The target was a DNA primase/polymerase bifunctional N-terminal domain-containing protein from Streptomyces, possibly just one domain of it. Its site spanned helices bearing hydrophobic and charged side chains, neighbouring strands and a glycine-rich loop.

Target sequence: MTSTLLPRTHPGCAWLTETLLDPSPAYAGWQRERLAPVPSTGIWRVVEAPLYPSIDALCVLRMSGNAGPVLGSSDARRAWWLVAAGTATLLADVPGAVVHPGGWVLDCPAPGIGAGGRTWLHPPYGTGLLTPARLLREALLDAREMEVMER

Starting 88-residue minibinder: MKKRRKKEDKKLFIELFKYILRKFKKVVKILKKKEKYTPKERKLLFFFFIKFPKLFEGFEKVDFDEFREEAFEFLFYLRKFRKKFKKK

Predicted complex (target, then binder):
């Protein structure tokens, strides 16, 4: 694929906004190649975690077919994972993790481009796949344990 | 939409590359001492010394999505190798 989809035709953008009453602010930001405000309403919530453990966890979860969308920032040294709304509290005791409540606004770029220091480490493809919270918990804890052991 | 990549895009991309380098350095110290390599070890060496630099040489031509896919695949195999050599 050598061409980039416009935000209004991108299935990931459609999926991110499908539960919003008014998706226009999100598409306006994406069309200008800026961060767009996407409230976490409906079926997913945001779990924020440290960047490096998230990179390690993602490489495992991708290979098992379990990776959902993950946004990353080098400046913040953070990543934002989308998980099923009823399961996000499973991550509450993971070191460095923050479980954001429903309605929390994820400022994110369109898939395939970066903006505001944020880029999708694993973009939403429009399939609705979310990272299983139990597997994310295991992967993040394992990543931290490996990092400690390799000190 | 051929634009100069924003500084923020390059930062995360470079950070992922730095992470790969850091983890590979630990492996390469082990591999340099060996006289023979297993097929998995040869695959890691081939990827890092042959394939990965070619992806980076074509940085402006390589789709960020393609680079990301290759990088995470390499990290997975590198991770499996690192687990075999856990510190005692």
């Amino acid at each position: 694929m050598t061409s980039t989809l416009l935000p209004r035709t991108h299935p990931g953008c459609a999926w991110l906004t499908e539960t919003l009453l008014d998706p226009s602010p999100a598409y306006a930001g994406w069309q200008r190649e800026r961060l767009a405000p996407v409230p976490s309403t409906g079926i997913w919530r945001v779990v924020e975690a440290p960047l490096y453990p998230s990179i390690d966890a993602l490489c495992v979860l991708r290979m098992s077919g379990n990776a959902g969308p993950v946004l990353g920032s080098s400046d913040a040294r953070r990543a934002w994972w989308l998980v099923a709304a009823g399961t996000a509290t499973l991550l509450a005791d993971v070191p460095g993790a923050v479980v954001h409540p429903g309605g929390w606004v994820l400022d994110c770029p369109a898939p395939g481009i970066g903006a505001g220091g944020r880029t999708w480490l694993h973009p939403p493809y429009g399939t609705g796949l979310l990272t299983p919270a139990r597997l994310l918990r295991e992967a993040l804890l394992d990543a931290r344990e490996m990092e400690v052991m390799e000190r | 939409m051929k634009k100069r990549r924003k500084k923020e895009d390059k930062k995360l991309f470079i950070e992922l590359f730095k992470y790969i380098l850091r983890k590979f350095k630990k492996v390469v110290k082990i591999l340099k001492k060996k006289e023979k390599y297993t097929p998995k070890e040869r695959k890691l060496l081939f990827f890092f010394f042959i394939k990965f630099p070619k992806l980076f040489e074509g940085f402006e031509k390589v789709d960020f999505d393609e680079f990301r896919e290759e990088a995470f695949e390499f990290l997975f195999y590198l991770r499996k190798f690192r687990k075999k050599f856990k510190k005692k």

Every structure and effect reported here came from a computer model, not from measurement. The binder met the site with its first and third helices. Each variant was built on the running best and compared with it, and its mutations were carried forward only where stated.

M1N/D9E left predicted binding about the same. Binder Asp9 had hydrogen-bonded to the backbone of target Gly114, whereas the longer glutamate only grazed that loop. New loop contacts from binder Arg5 and Glu8 may have compensated.

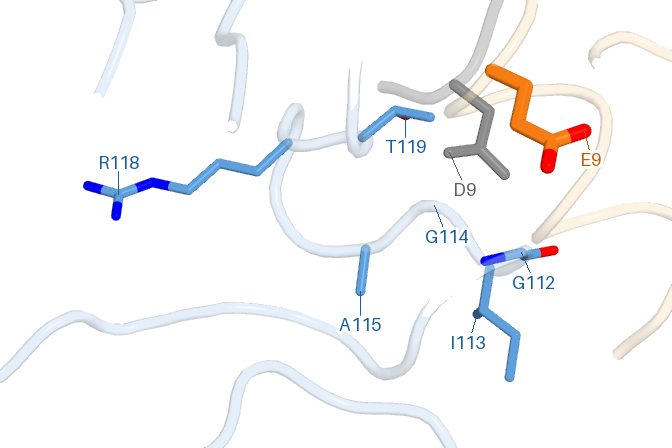
D9E beside target Gly112, Ile113, Gly114 and Thr119, with the old side chain gray, the new one orange and target residues blue. Only one of the repeated predictions is pictured each time, with dashes for its possible hydrogen bonds; the discussion ignores those that don't recur across predictions.

R22F/R68I was predicted to impair binding. Binder Arg22 had rested against target Tyr52, but phenylalanine found no steady partner. Binder Arg68 had hydrogen-bonded to the backbone of target Leu121, which an isoleucine side chain cannot do. Either loss could have mattered.

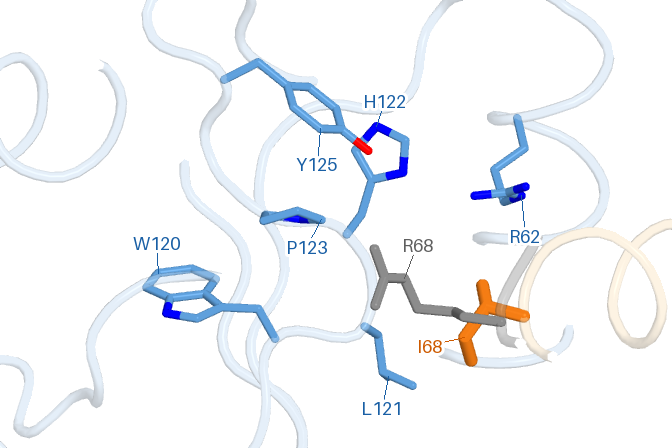
R68I near target Arg62, Leu121 and Pro123.

With R5N/F72L, the modelled interaction got stronger, and this variant became the running best. Neither residue at binder position 5 held a steady contact. Leu72 kept the phenylalanine's packing against target Leu58, Cys59 and Arg62 but gave up Ile55 and Leu121. The smaller side chain may have fitted more comfortably, though neither mutation was tested alone.

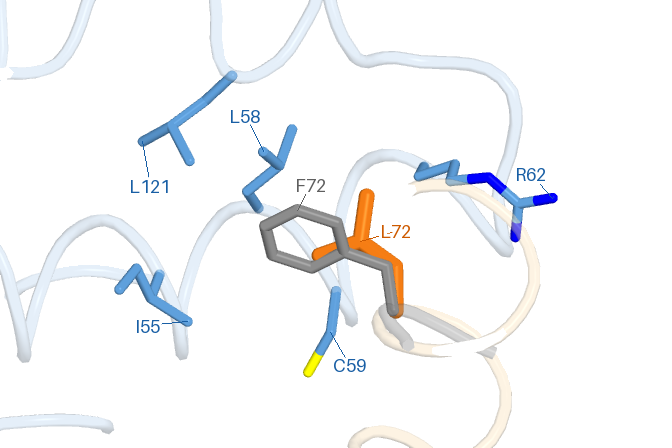
F72L among target Ile55, Leu58, Cys59, Arg62 and Leu121.

E73D/F85K weakened the modelled interaction. Binder Asp73 gained a salt bridge to target Arg62, and position 85 stayed off the interface. Elsewhere, binder Leu12 lost its packing against target Leu51 and Gly72, which perhaps outweighed the new charge pair.

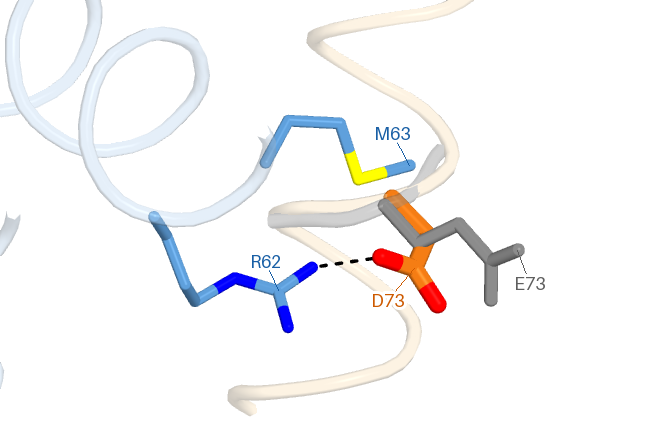
E73D beside target Arg62 and Met63.

Predicted binding also fell with E8L/R79I. Binder Glu8 had hydrogen-bonded to the backbone of target Gly117, while leucine made no steady contact. Binder Arg79 had formed salt bridges to target Asp56 and Asp142, while isoleucine merely lay against Asp56. Both mutations put hydrocarbon where polar partners had been available.

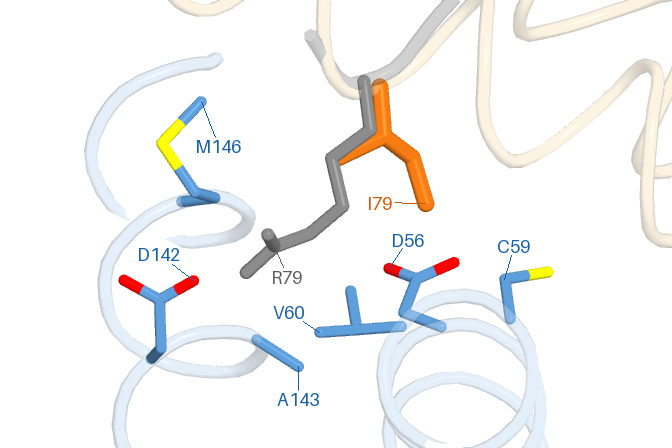
R79I facing target Asp56, Val60, Asp142 and Met146.

R68L/F76Y was predicted to impair binding severely. Binder Leu68 still touched target Leu121 but lacked the arginine's hydrogen bonds to that residue's backbone and to Tyr125. Binder Tyr76 covered target Cys59, Val60 and Met63 as phenylalanine had, bringing a hydroxyl to a nonpolar patch.

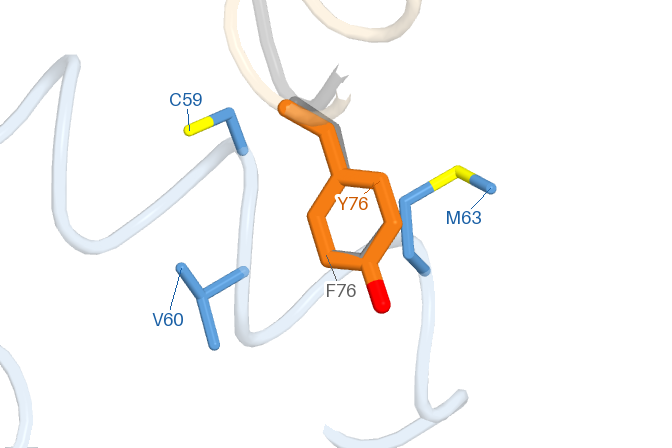
F76Y against target Cys59, Val60 and Met63.

D9Q/E15K was predicted to improve binding and became the running best. Binder Gln9 hydrogen-bonded to the backbone of target Gly112 instead of Gly114 and lay against Ile113 and Thr119. Binder Asn5 now also engaged target Glu33 and Ile113. Binder Lys15 lost the glutamate's hydrogen bond to target Tyr52 and sat near the like-charged Arg77. The closer hold on the loops seemed the likelier benefit, but the two mutations were not separated.

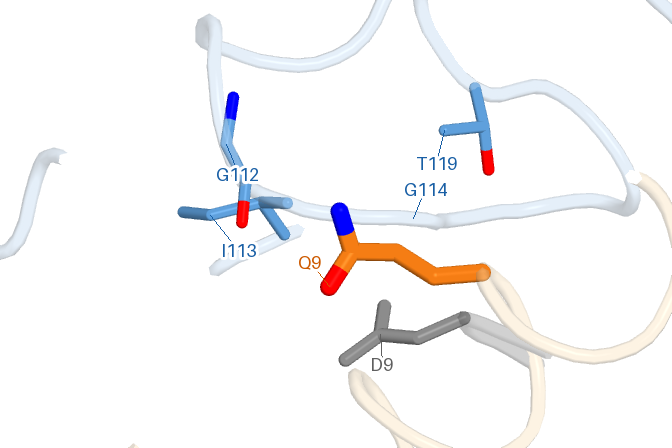
D9Q alongside target Gly112, Ile113, Gly114 and Thr119.

The modelled interaction got weaker with L12E/D65N. Binder Leu12 had nestled among target Leu51, Gly72, Ser74, Thr119 and Leu121. Glutamate hydrogen-bonded to Ser74 but left both target leucines and brought its charge near Asp75. Binder Asn65 also lost the aspartate's hydrogen bond to target Thr2.

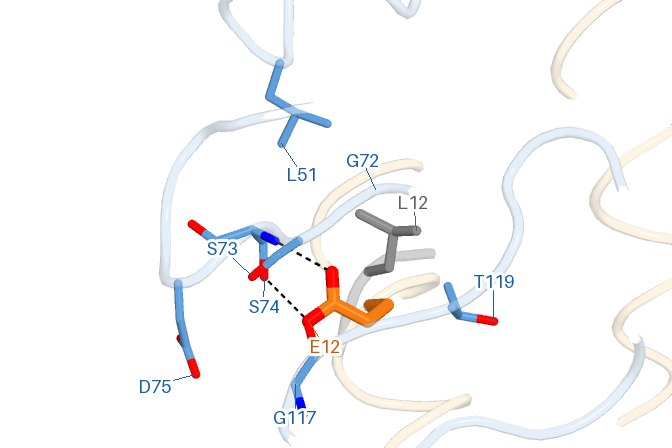
L12E among target Leu51, Gly72, Ser74, Asp75 and Thr119.

A71M/F76Y lowered predicted binding. Binder position 71 had no steady target contact before or after, and Tyr76 kept the same partners as phenylalanine. The contacts did not explain the decline, although a second setback involving tyrosine suggested that its hydroxyl was unwelcome.

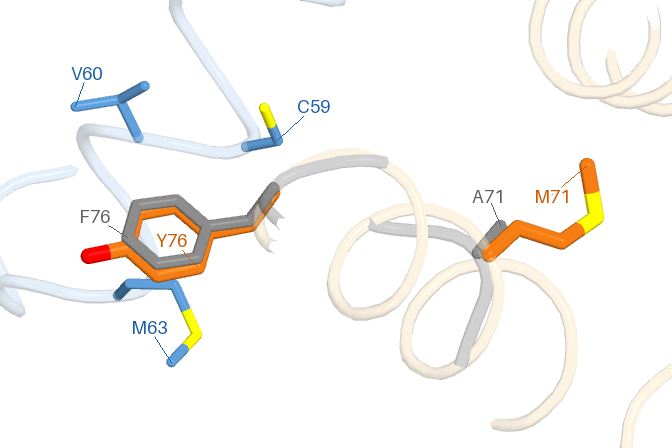
F76Y and A71M with target Cys59, Val60 and Met63.

R79L/R82K made the modelled interaction much weaker. Binder Leu79 could not form the arginine's salt bridges to target Asp56 and Asp142. Binder Lys82 kept a salt bridge to target Glu150, but both positions let go of Met146. As with isoleucine, an uncharged residue at 79 appeared ill suited to its acidic surroundings.

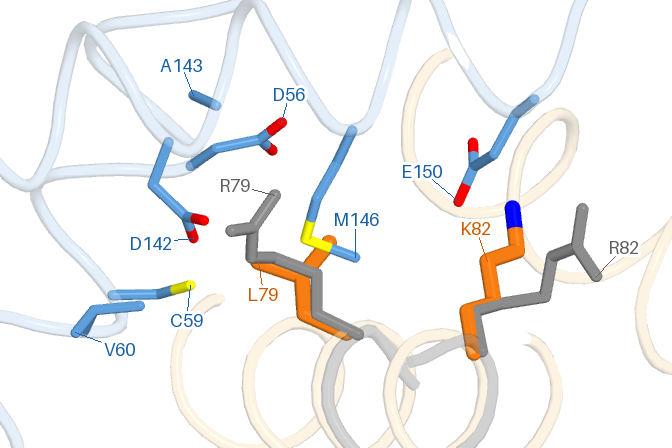
R79L and R82K facing target Asp56, Asp142, Met146 and Glu150.

L12E/R82K was predicted to impair binding. Binder Glu12 again traded hydrophobic packing for hydrogen bonds to target Ser74, close to the negative Asp75. Binder Lys82 only brushed target Met146 and Glu150, losing the salt bridge. Arginine's longer reach may have mattered there.

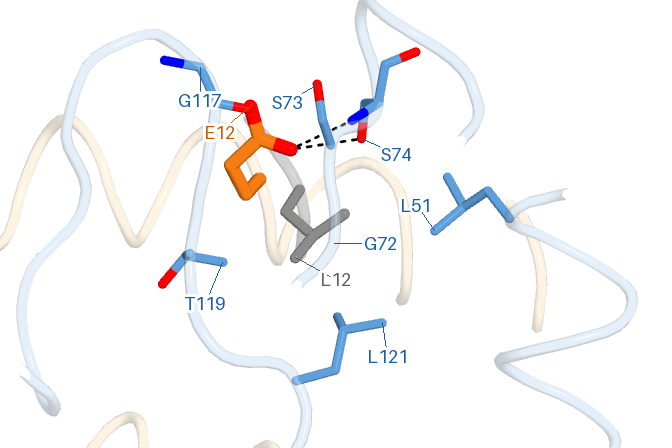
L12E near target Leu51, Ser74, Thr119 and Leu121.

K26I/K40R made little difference to predicted binding. Binder Ile26 settled against target Glu150, which lysine had only skimmed, while position 40 in the second helix stayed clear of the target. Contacts elsewhere were both gained and lost.

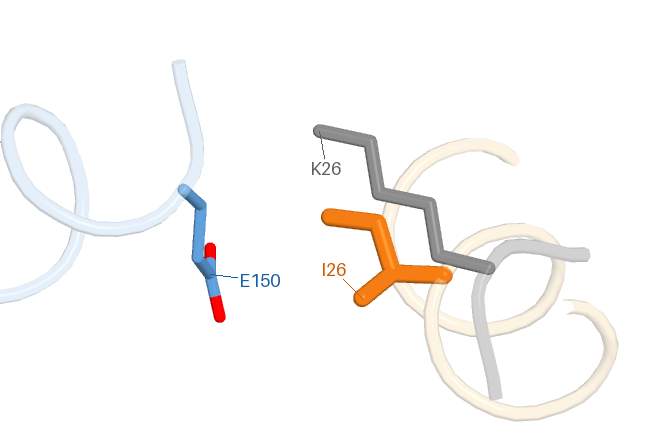
K26I beside target Glu150.

With E8I/K15E, predicted binding dropped sharply. Binder Ile8 lay along the target's glycine-rich loop but could not keep the hydrogen bond to the Gly117 backbone. Restoring binder Glu15 recovered its hydrogen bond to target Tyr52. Glycine-rich loops offer exposed backbone, so a polar residue at 8 may have been important, though a cost from removing Lys15 could not be excluded.

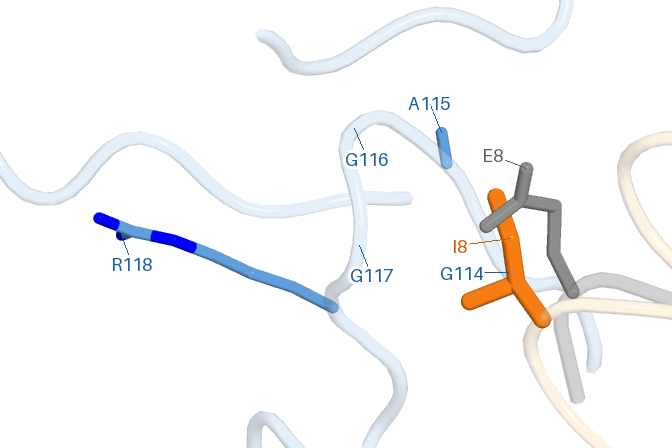
E8I along the target loop from Gly114 to Arg118.

The modelled interaction held steady with Y19H/E73D. Binder His19 reproduced the tyrosine's packing against target Tyr52, Ile55 and Asp56, along with its hydrogen bond to Asp56, suggesting that either polar ring could serve. Binder Asp73 again paired with target Arg62, without a net benefit.

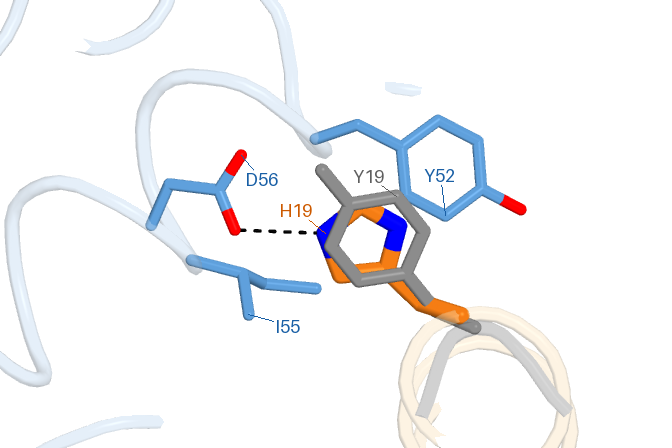
Y19H against target Tyr52, Ile55 and Asp56.

N5Y/E73D was predicted to impair binding greatly. Binder Tyr5 still touched target Glu33 and Ile113 but lost the asparagine's hydrogen bond to Glu33. Asp73 made the same salt bridge as in the neutral variant with Y19H, which cast more suspicion on the bulky tyrosine.

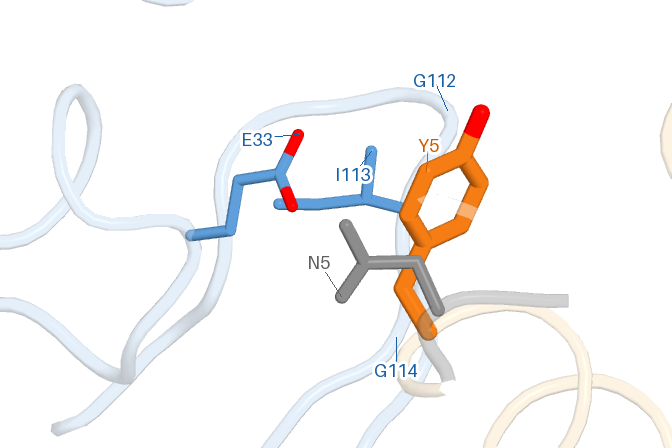
N5Y beside target Glu33 and Ile113.

K2E/Y19P made the modelled interaction far weaker. Binder position 2 stayed at the fringe, while Pro19 kept only target Tyr52, losing Ile55 and Asp56. The binder shifted on the target, and its Glu8 left the glycine-rich loop. Proline lacks the backbone NH that a helix relies on, so it may have distorted the first helix.

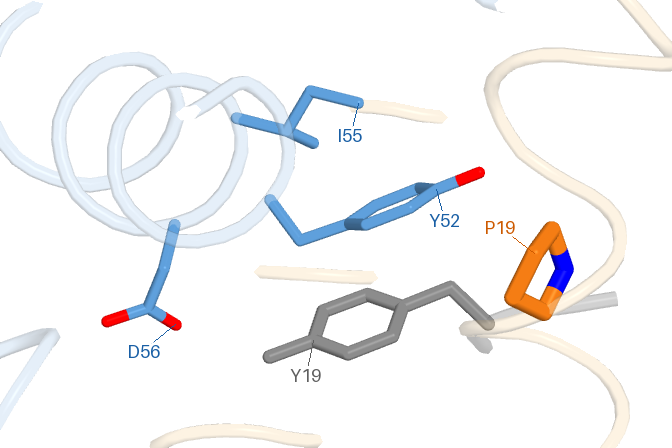
Y19P near target Tyr52, Ile55 and Asp56.

Q9Y/K11E brought a large fall in predicted binding. Binder Tyr9 covered the target loop but lost the hydrogen bond to the Gly112 backbone, and binder Glu11 placed a negative charge near target Asp75. Farther away, binder Arg79 lost its salt bridge to target Asp56. Any of these could have contributed.

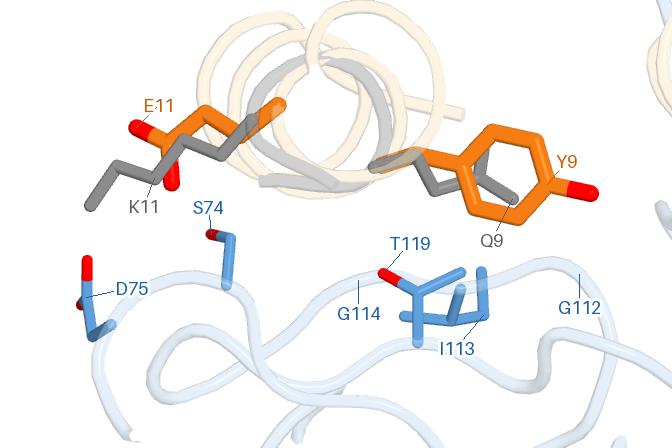
Q9Y and K11E with target Asp75, Gly112, Ile113, Gly114 and Thr119.

E69N/K87I left the modelled interaction essentially unchanged. Binder Asn69 replaced a salt bridge to target Arg62 with a hydrogen bond and packing, so a charge there seemed dispensable. Binder Ile87 just reached target Met146.

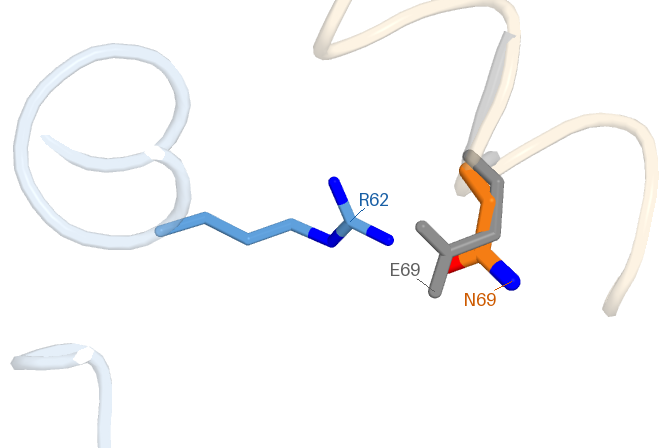
E69N beside target Arg62.

Predicted binding was similarly unmoved by R22K/E69D. Binder position 22 had no steady contact with either side chain, and the shorter Asp69 preserved the salt bridge to target Arg62.

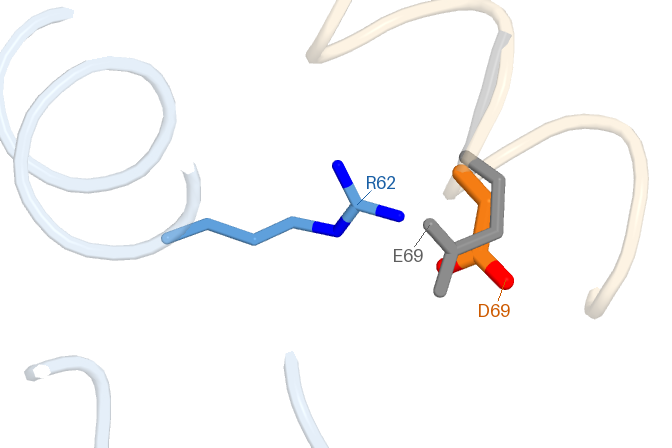
E69D beside target Arg62.

The best design overall carried R5N/D9Q/E15K/F72L. It was predicted to bind better than the starting design, and its interface was modelled with confidence.

Final sequence: MKKRNKKEQKKLFIKLFKYILRKFKKVVKILKKKEKYTPKERKLLFFFFIKFPKLFEGFEKVDFDEFREEALEFLFYLRKFRKKFKKK

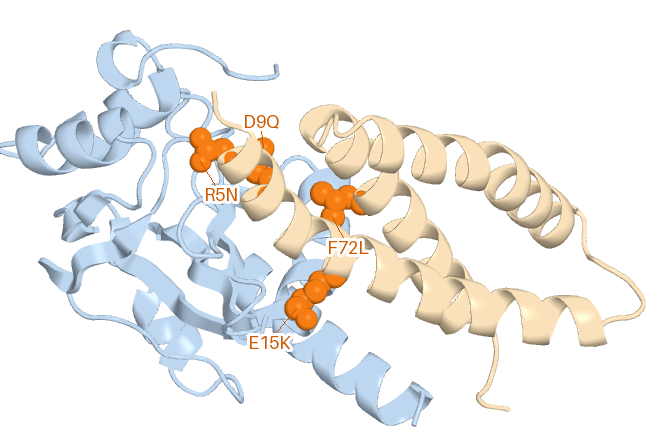
The whole final complex, with the target pale blue, the binder pale orange and side chains that differ from the start as orange spheres.

Because mutations came in pairs, preferences at single positions remained inferences. The predictions favored a hydrophobic centre: binder Leu12 against target Leu51 and Leu121, and binder Leu16, Leu72, Leu75 and Phe76 along the target helix from Ile55 to Met63. Beside it, binder position 19 suited a ring able to hydrogen-bond to target Asp56.

Around that centre, the predictions favored polar side chains: binder Asn5 toward target Glu33, Glu8 and Gln9 toward the backbone of the glycine-rich loop, and Arg68 toward the backbone of target Leu121. The target's acidic patch of Asp56, Asp142 and Glu150 called for positive charge, particularly binder Arg79 and probably Arg82. Binder position 69 accepted several polar partners for target Arg62, and an extra salt bridge from position 73 brought no evident gain.

On the binder, the predictions argued against aliphatic replacements at 8, 68 and 79, tyrosine at 5, 9 and 76, proline at 19, and negative charge at 11 or 12, next to target Asp75.